Scientist: The target is a DUF2087 domain-containing protein from Streptomyces.

Target sequence: METHPALEALADPARLRLFARLVLGERIENAPRAQLVPLLHAGLVRRDGDGTLRARPSAFRTPGAEASGRLPAWVPPHLAGHFRAGRLGSVPAKQRTRAELLTRLAEAEFRPGRAYTEDEVSETLARYTGDPSALRRYCVEYRVLTRERDGSGYRLGEAGTRAAYASSVA

Starting binder: SGADAEDAVDELRRRIRRAKSPAELRAFLQSPEAQSLVARQRDAIESDPNVSLRVRISVALYDELMAFIEANQ

Modelled complex:
């Protein structure tokens, strides 16, 4: 499987250049349709309600986890056995291993300091499991995601943030 | 090697995705760490004519991002 829609869309230099400009926040009002349409169809770009073009956050996710059945790049060898065809086949039984897996997953999928709606969290986790609500509850239980006090959403918890700095056990 | 380059692509994309702002992204792209990740990808391209499209697009994307940054400084 050598082709992915996003890679095909970015294989053209002009489309790649347009995408790069959007990634860096340039406002582009009159993108050529031949360049823009493939980026929209591949899900690399979206048009906001005010008509503004933006690079989608999902454009930088590892597509292989969903499409090819390859292990996500963040999965270390000792956790690989919990995955089947790129999806989480089982949550580890041991608390320490489970905590590590959830921490690495959350760190890979969510940005520190950004709030996510429950739908955004569920959609992200659905890439890994047929029961994203259960996985989300594990993430909250292990404090890798924190529910906002006003009920508005979730954010990467302190456990997930600290793992980004000092994940190695030294 | 090709596996080393694929790992570098994944890390580069992860860092781009994790940036909180265009300014933070620009700072990362200009960092020695980003330059090192891209160097591993370039080395693979130079060493192996069959290196994946994924690696080639990753380097091309970095080059376009840097060209834009330089043109607008």

All structures and binding effects here are predicted by computation rather than measured.

What does I69V, in the binder's helix 4, do?

Colleague: The starting binder has no reliable pose, so Ile69's partners are unclear. Predicted binding is weaker with valine. The mutant can't be placed either, so contacts offer no explanation.

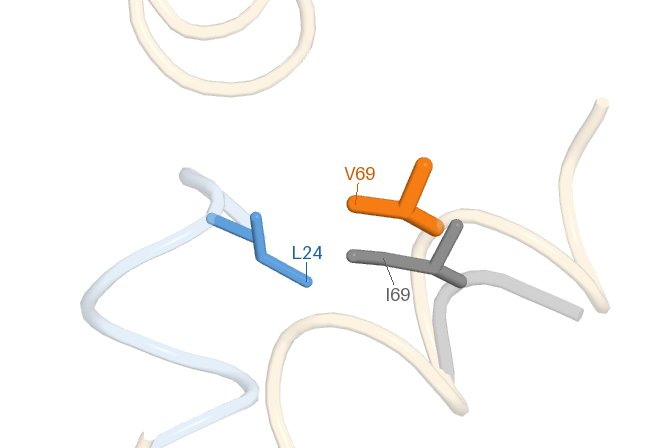
I69V near target Leu24, with the old side chain gray, the new one orange and target residues blue. Each close-up shows one of several predicted models, with close polar atoms joined by dashes; the text follows the consensus of the predictions, so the two can differ.

Scientist: And R17E, in helix 1?

Colleague: Arg17 likewise has no contacts to go on. Computed binding goes up sharply, and this mutant becomes the parent for further mutations. Glu17 forms a salt bridge with target Arg61, so reversing the charge probably turns repulsion into attraction.

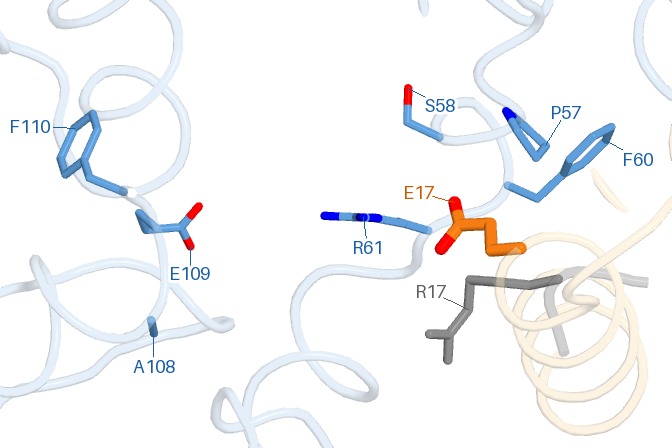
R17E with target residues including Pro57, Ser58, Phe60 and Arg61.

Scientist: What about A60I, in helix 4?

Colleague: Ala60 just grazes target Leu16. Isoleucine makes predicted binding much weaker, and no dependable pose remains. There may be too little room for a bulky, branched side chain.

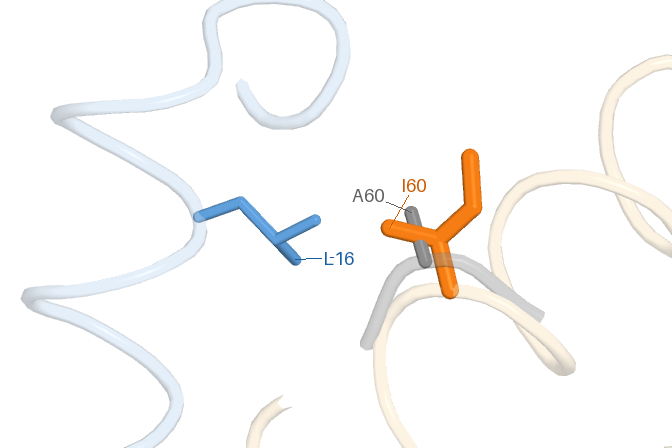
A60I beside target Leu16.

Scientist: How does L65K fare, on the same helix?

Colleague: Leu65 rests against target Ala20, Val23 and Leu24. Computed binding goes down steeply. The mutant has no clear placement, plausibly because burying a charge in that nonpolar patch is costly.

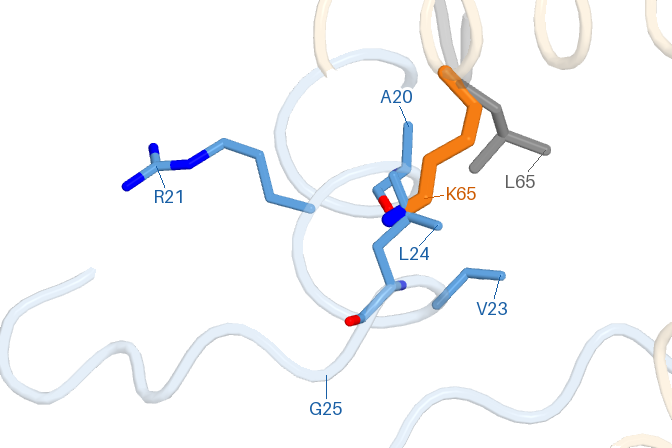
L65K laid onto the parent's pose, near target Ala20, Val23 and Leu24.

Scientist: What happens with I57G?

Colleague: Ile57, also in helix 4, nestles among target Leu7, Leu10, Ala11 and Phe60. Predicted binding is far weaker, and the pose becomes uncertain. Glycine presumably leaves that hydrophobic site empty, and it may loosen the helix too.

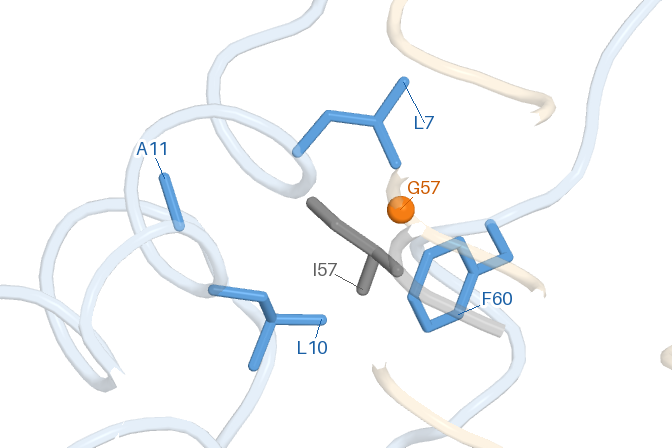
I57G among target Leu7, Leu10, Ala11 and Phe60.

Scientist: And I57V, facing those same residues?

Colleague: Computed binding again goes down a long way. Val57 still meets target Leu7, Leu10 and Phe60 but misses Ala11, and binder Asp10 loses a hydrogen bond to target Thr62. Valine is only one carbon smaller, which suggests that the site needs a close fit.

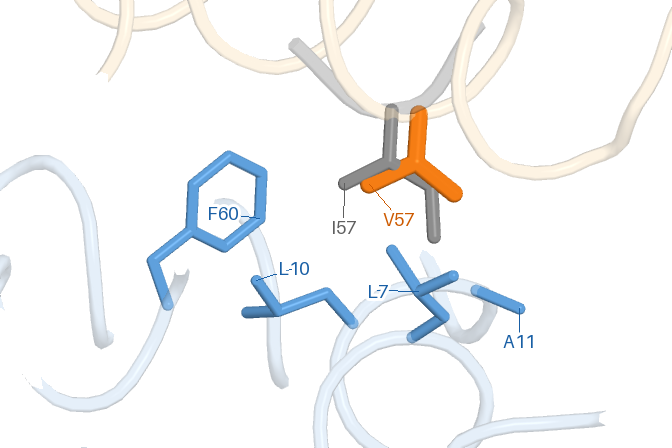
I57V with target Leu7, Leu10, Ala11 and Phe60.

Scientist: What does R13K do in helix 1?

Colleague: Arg13 lies against target Pro57, Phe60 and Arg61, close to that arginine's like charge. With lysine, predicted binding is weaker. Lys13 touches target Phe60 and hydrogen-bonds to its backbone but leaves the other two, while binder Arg54 loses its hydrogen bond to target Thr62. Lysine seems to sacrifice packing while keeping the positive charge.

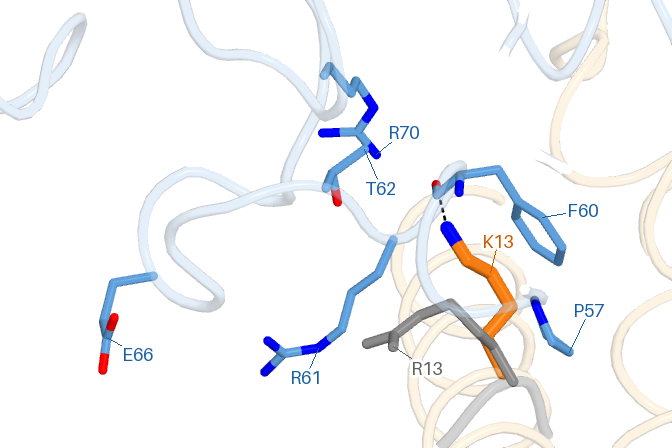
R13K with target residues including Pro57, Phe60, Arg61 and Thr62.

Scientist: How about E17L?

Colleague: In the parent, Glu17 pairs with target Arg61. Computed binding goes down. Leu17 leans on target Ser58, a contact that apparently can't replace the charge attraction.

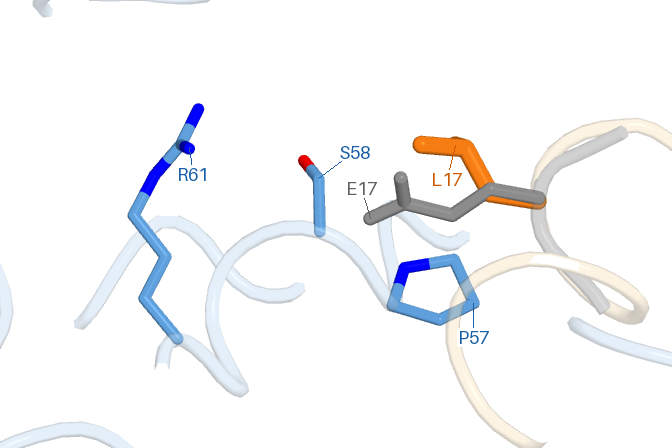
E17L near target Pro57, Ser58 and Arg61.

Scientist: What comes of R54P, in helix 4?

Colleague: Arg54 contacts target Leu7 and Thr62, hydrogen-bonding to the latter. The mutant's predicted binding is much weaker. Pro54 touches target Leu7 and Pro63, but the hydrogen bonds to Thr62 from both this position and binder Asp10 are gone. Proline can't donate a hydrogen bond, and its ring may also strain the backbone.

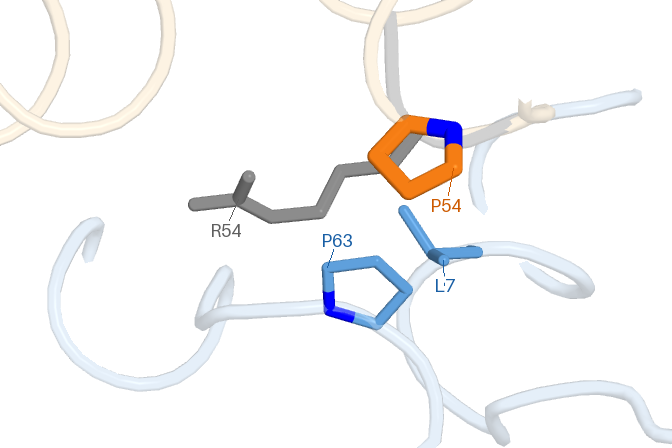
R54P by target Leu7 and Pro63, with the parent laid onto the new pose.

Scientist: And R13M?

Colleague: Arg13, as before, sits on target Pro57, Phe60 and Arg61. Computed binding goes up, making this the new parent. Met13 keeps those partners without the positive charge, which likely relieves repulsion. Elsewhere, binder Glu17 trades its salt bridge for a hydrogen bond to target Ser58, binder Phe68 shifts from target Glu26 to Ala20, and binder Glu64 loses its salt bridge to target Arg17.

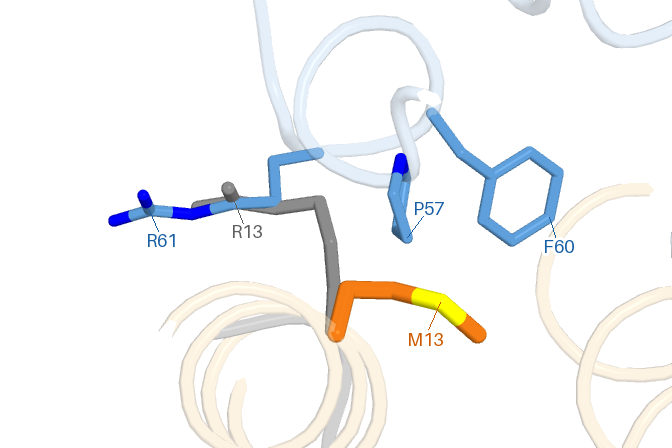
R13M by target Pro57, Phe60 and Arg61, with the previous binder laid onto the new pose.

Scientist: What does I57S do in this parent?

Colleague: Ile57 still sits among target Leu7, Leu10, Ala11 and Phe60. Predicted binding is weaker. Ser57 retains only Phe60, and the pose shifts, bringing binder Leu53, Arg54 and Leu61 onto target Leu7, His4 and Phe60, respectively. Those contacts don't appear to make up for a small, polar residue in a hydrophobic site.

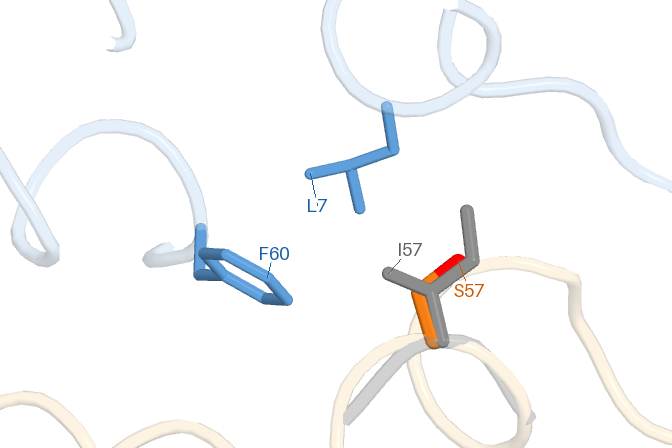
I57S near target Leu7 and Phe60, with the parent superimposed on the new pose.

Scientist: What about R18E, in helix 1?

Colleague: Arg18 has no lasting contact with the target. Computed binding is about the same, so the parent stays. Glu18 finds no steady partner either, which may be why charge matters less here than at neighboring position 17.

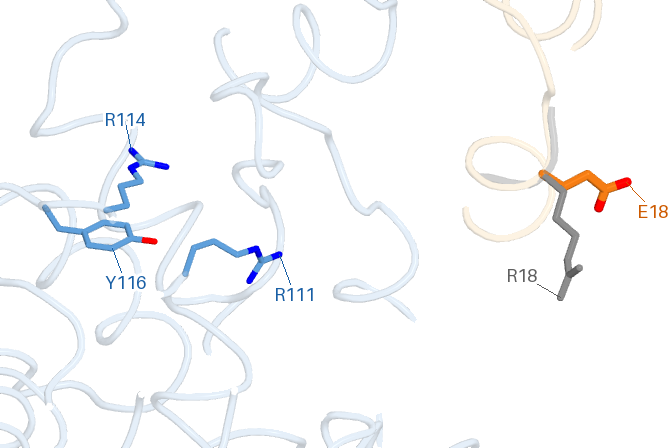
R18E with target Arg111, Arg114 and Tyr116.

Scientist: How does F68I turn out, in helix 4?

Colleague: Phe68 covers target Ala20, Arg21 and Leu24. Predicted binding is stronger, and the mutation is carried forward. Ile68 touches the same residues, while binder Leu53 reaches target Leu7, binder Arg54 hydrogen-bonds to the backbone of target Arg61, and binder Glu64 moves from target Leu16 to Ala20. The smaller hydrophobic side chain may let the whole helix settle better.

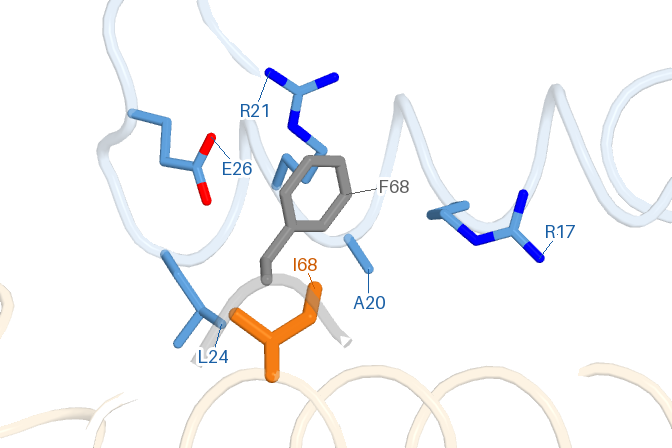
F68I with target Arg17, Ala20, Arg21, Leu24 and Glu26.

Scientist: And D7R, in helix 1?

Colleague: Asp7 doesn't consistently touch the target. Computed binding hardly moves, and the parent is kept. Arg7 also lacks a steady partner. Binder Leu53 leaves target Leu7, and binder Arg54 loses a hydrogen bond to the backbone of target Phe60, apparently at little cost.

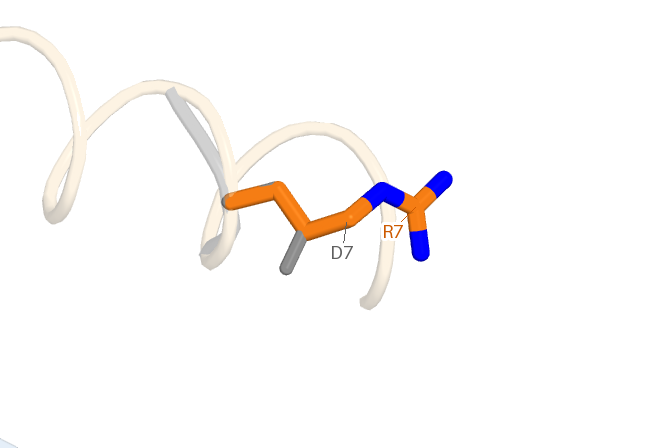
D7R with the parent laid onto the new pose and no target residue close enough to draw.

Scientist: What does E70R do?

Colleague: Glu70 is in helix 4 but makes no persistent target contact. Predicted binding is essentially unchanged, so the mutation isn't kept. Arg70 stays out of the interface too, and binder Leu53's contact with target Leu7, lost again, looks dispensable.

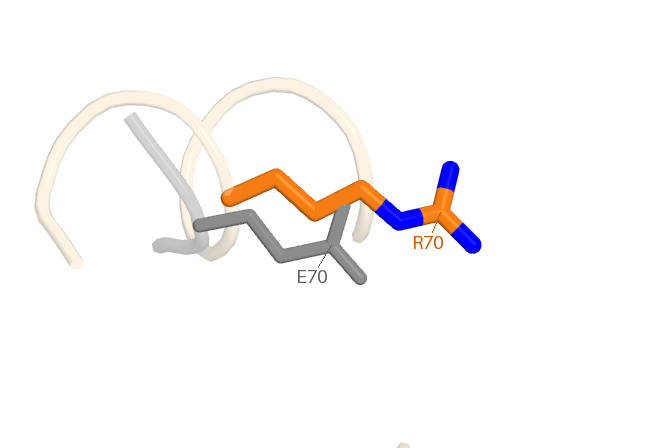
E70R, with no target residue near enough to show.

Scientist: How about M13I?

Colleague: Met13 presses against target Pro57, Phe60 and Arg61. Computed binding goes up, and this mutant becomes the parent. Ile13 holds the same partners, and binder Glu17 regains its salt bridge with target Arg61, although binder Arg14, Glu17 and Leu53 stop touching target Arg61, Pro57 and Leu7, respectively. Being less flexible than methionine, isoleucine may give up less freedom when it packs.

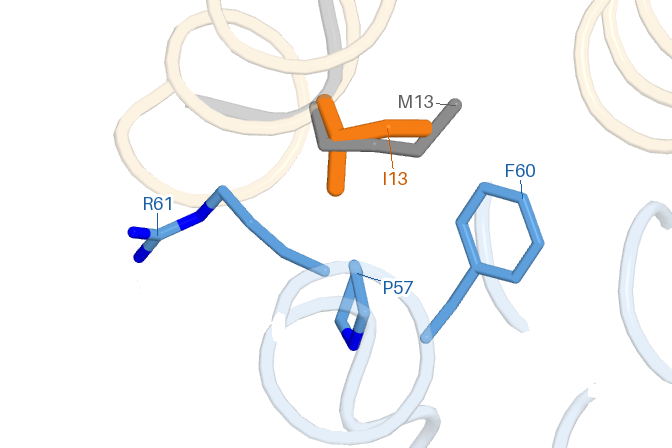
M13I by target Pro57, Phe60 and Arg61, with the previous binder laid onto the new pose.

Scientist: Which design ranks best overall?

Colleague: The one carrying R13I/R17E/F68I. Its predicted binding is far stronger than the starting binder's, and its interface is modelled with confidence.

Its sequence: SGADAEDAVDELIRRIERAKSPAELRAFLQSPEAQSLVARQRDAIESDPNVSLRVRISVALYDELMAIIEANQ

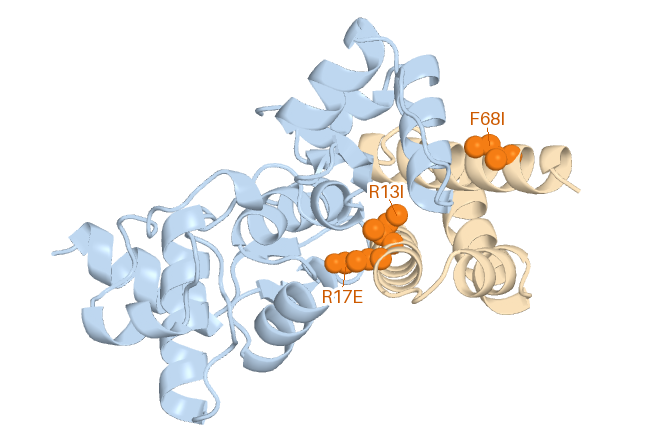
The final complex, with the target pale blue, the binder pale orange and side chains that differ from the start as orange spheres.

Scientist: So what does this target want from a binder?

Colleague: The predictions favor a closely fitted hydrophobic face on binder helix 4. Ile57 fills the site formed by target Leu7, Leu10, Ala11 and Phe60, where glycine, valine and serine all fall short. Binder Leu61, Leu65, Ile68 and Ile69 line the target helix from Leu16 to Leu24, with isoleucine preferred over phenylalanine at 68. Binder Arg54 lies on target Leu7 and Phe60, and binder Glu64 pairs with target Arg17, though positions 61 and 64 are untested.

On helix 1, they favor a nonpolar residue at 13, with isoleucine the best of those tried, and glutamate at 17 to complement target Arg61. They argue against positive charge at binder positions 13, 17 and 65, bulk at 60, proline at 54 and smaller side chains at 57 or 69. Charge reversals at 7, 18 and 70, outside the interface, make little predicted difference.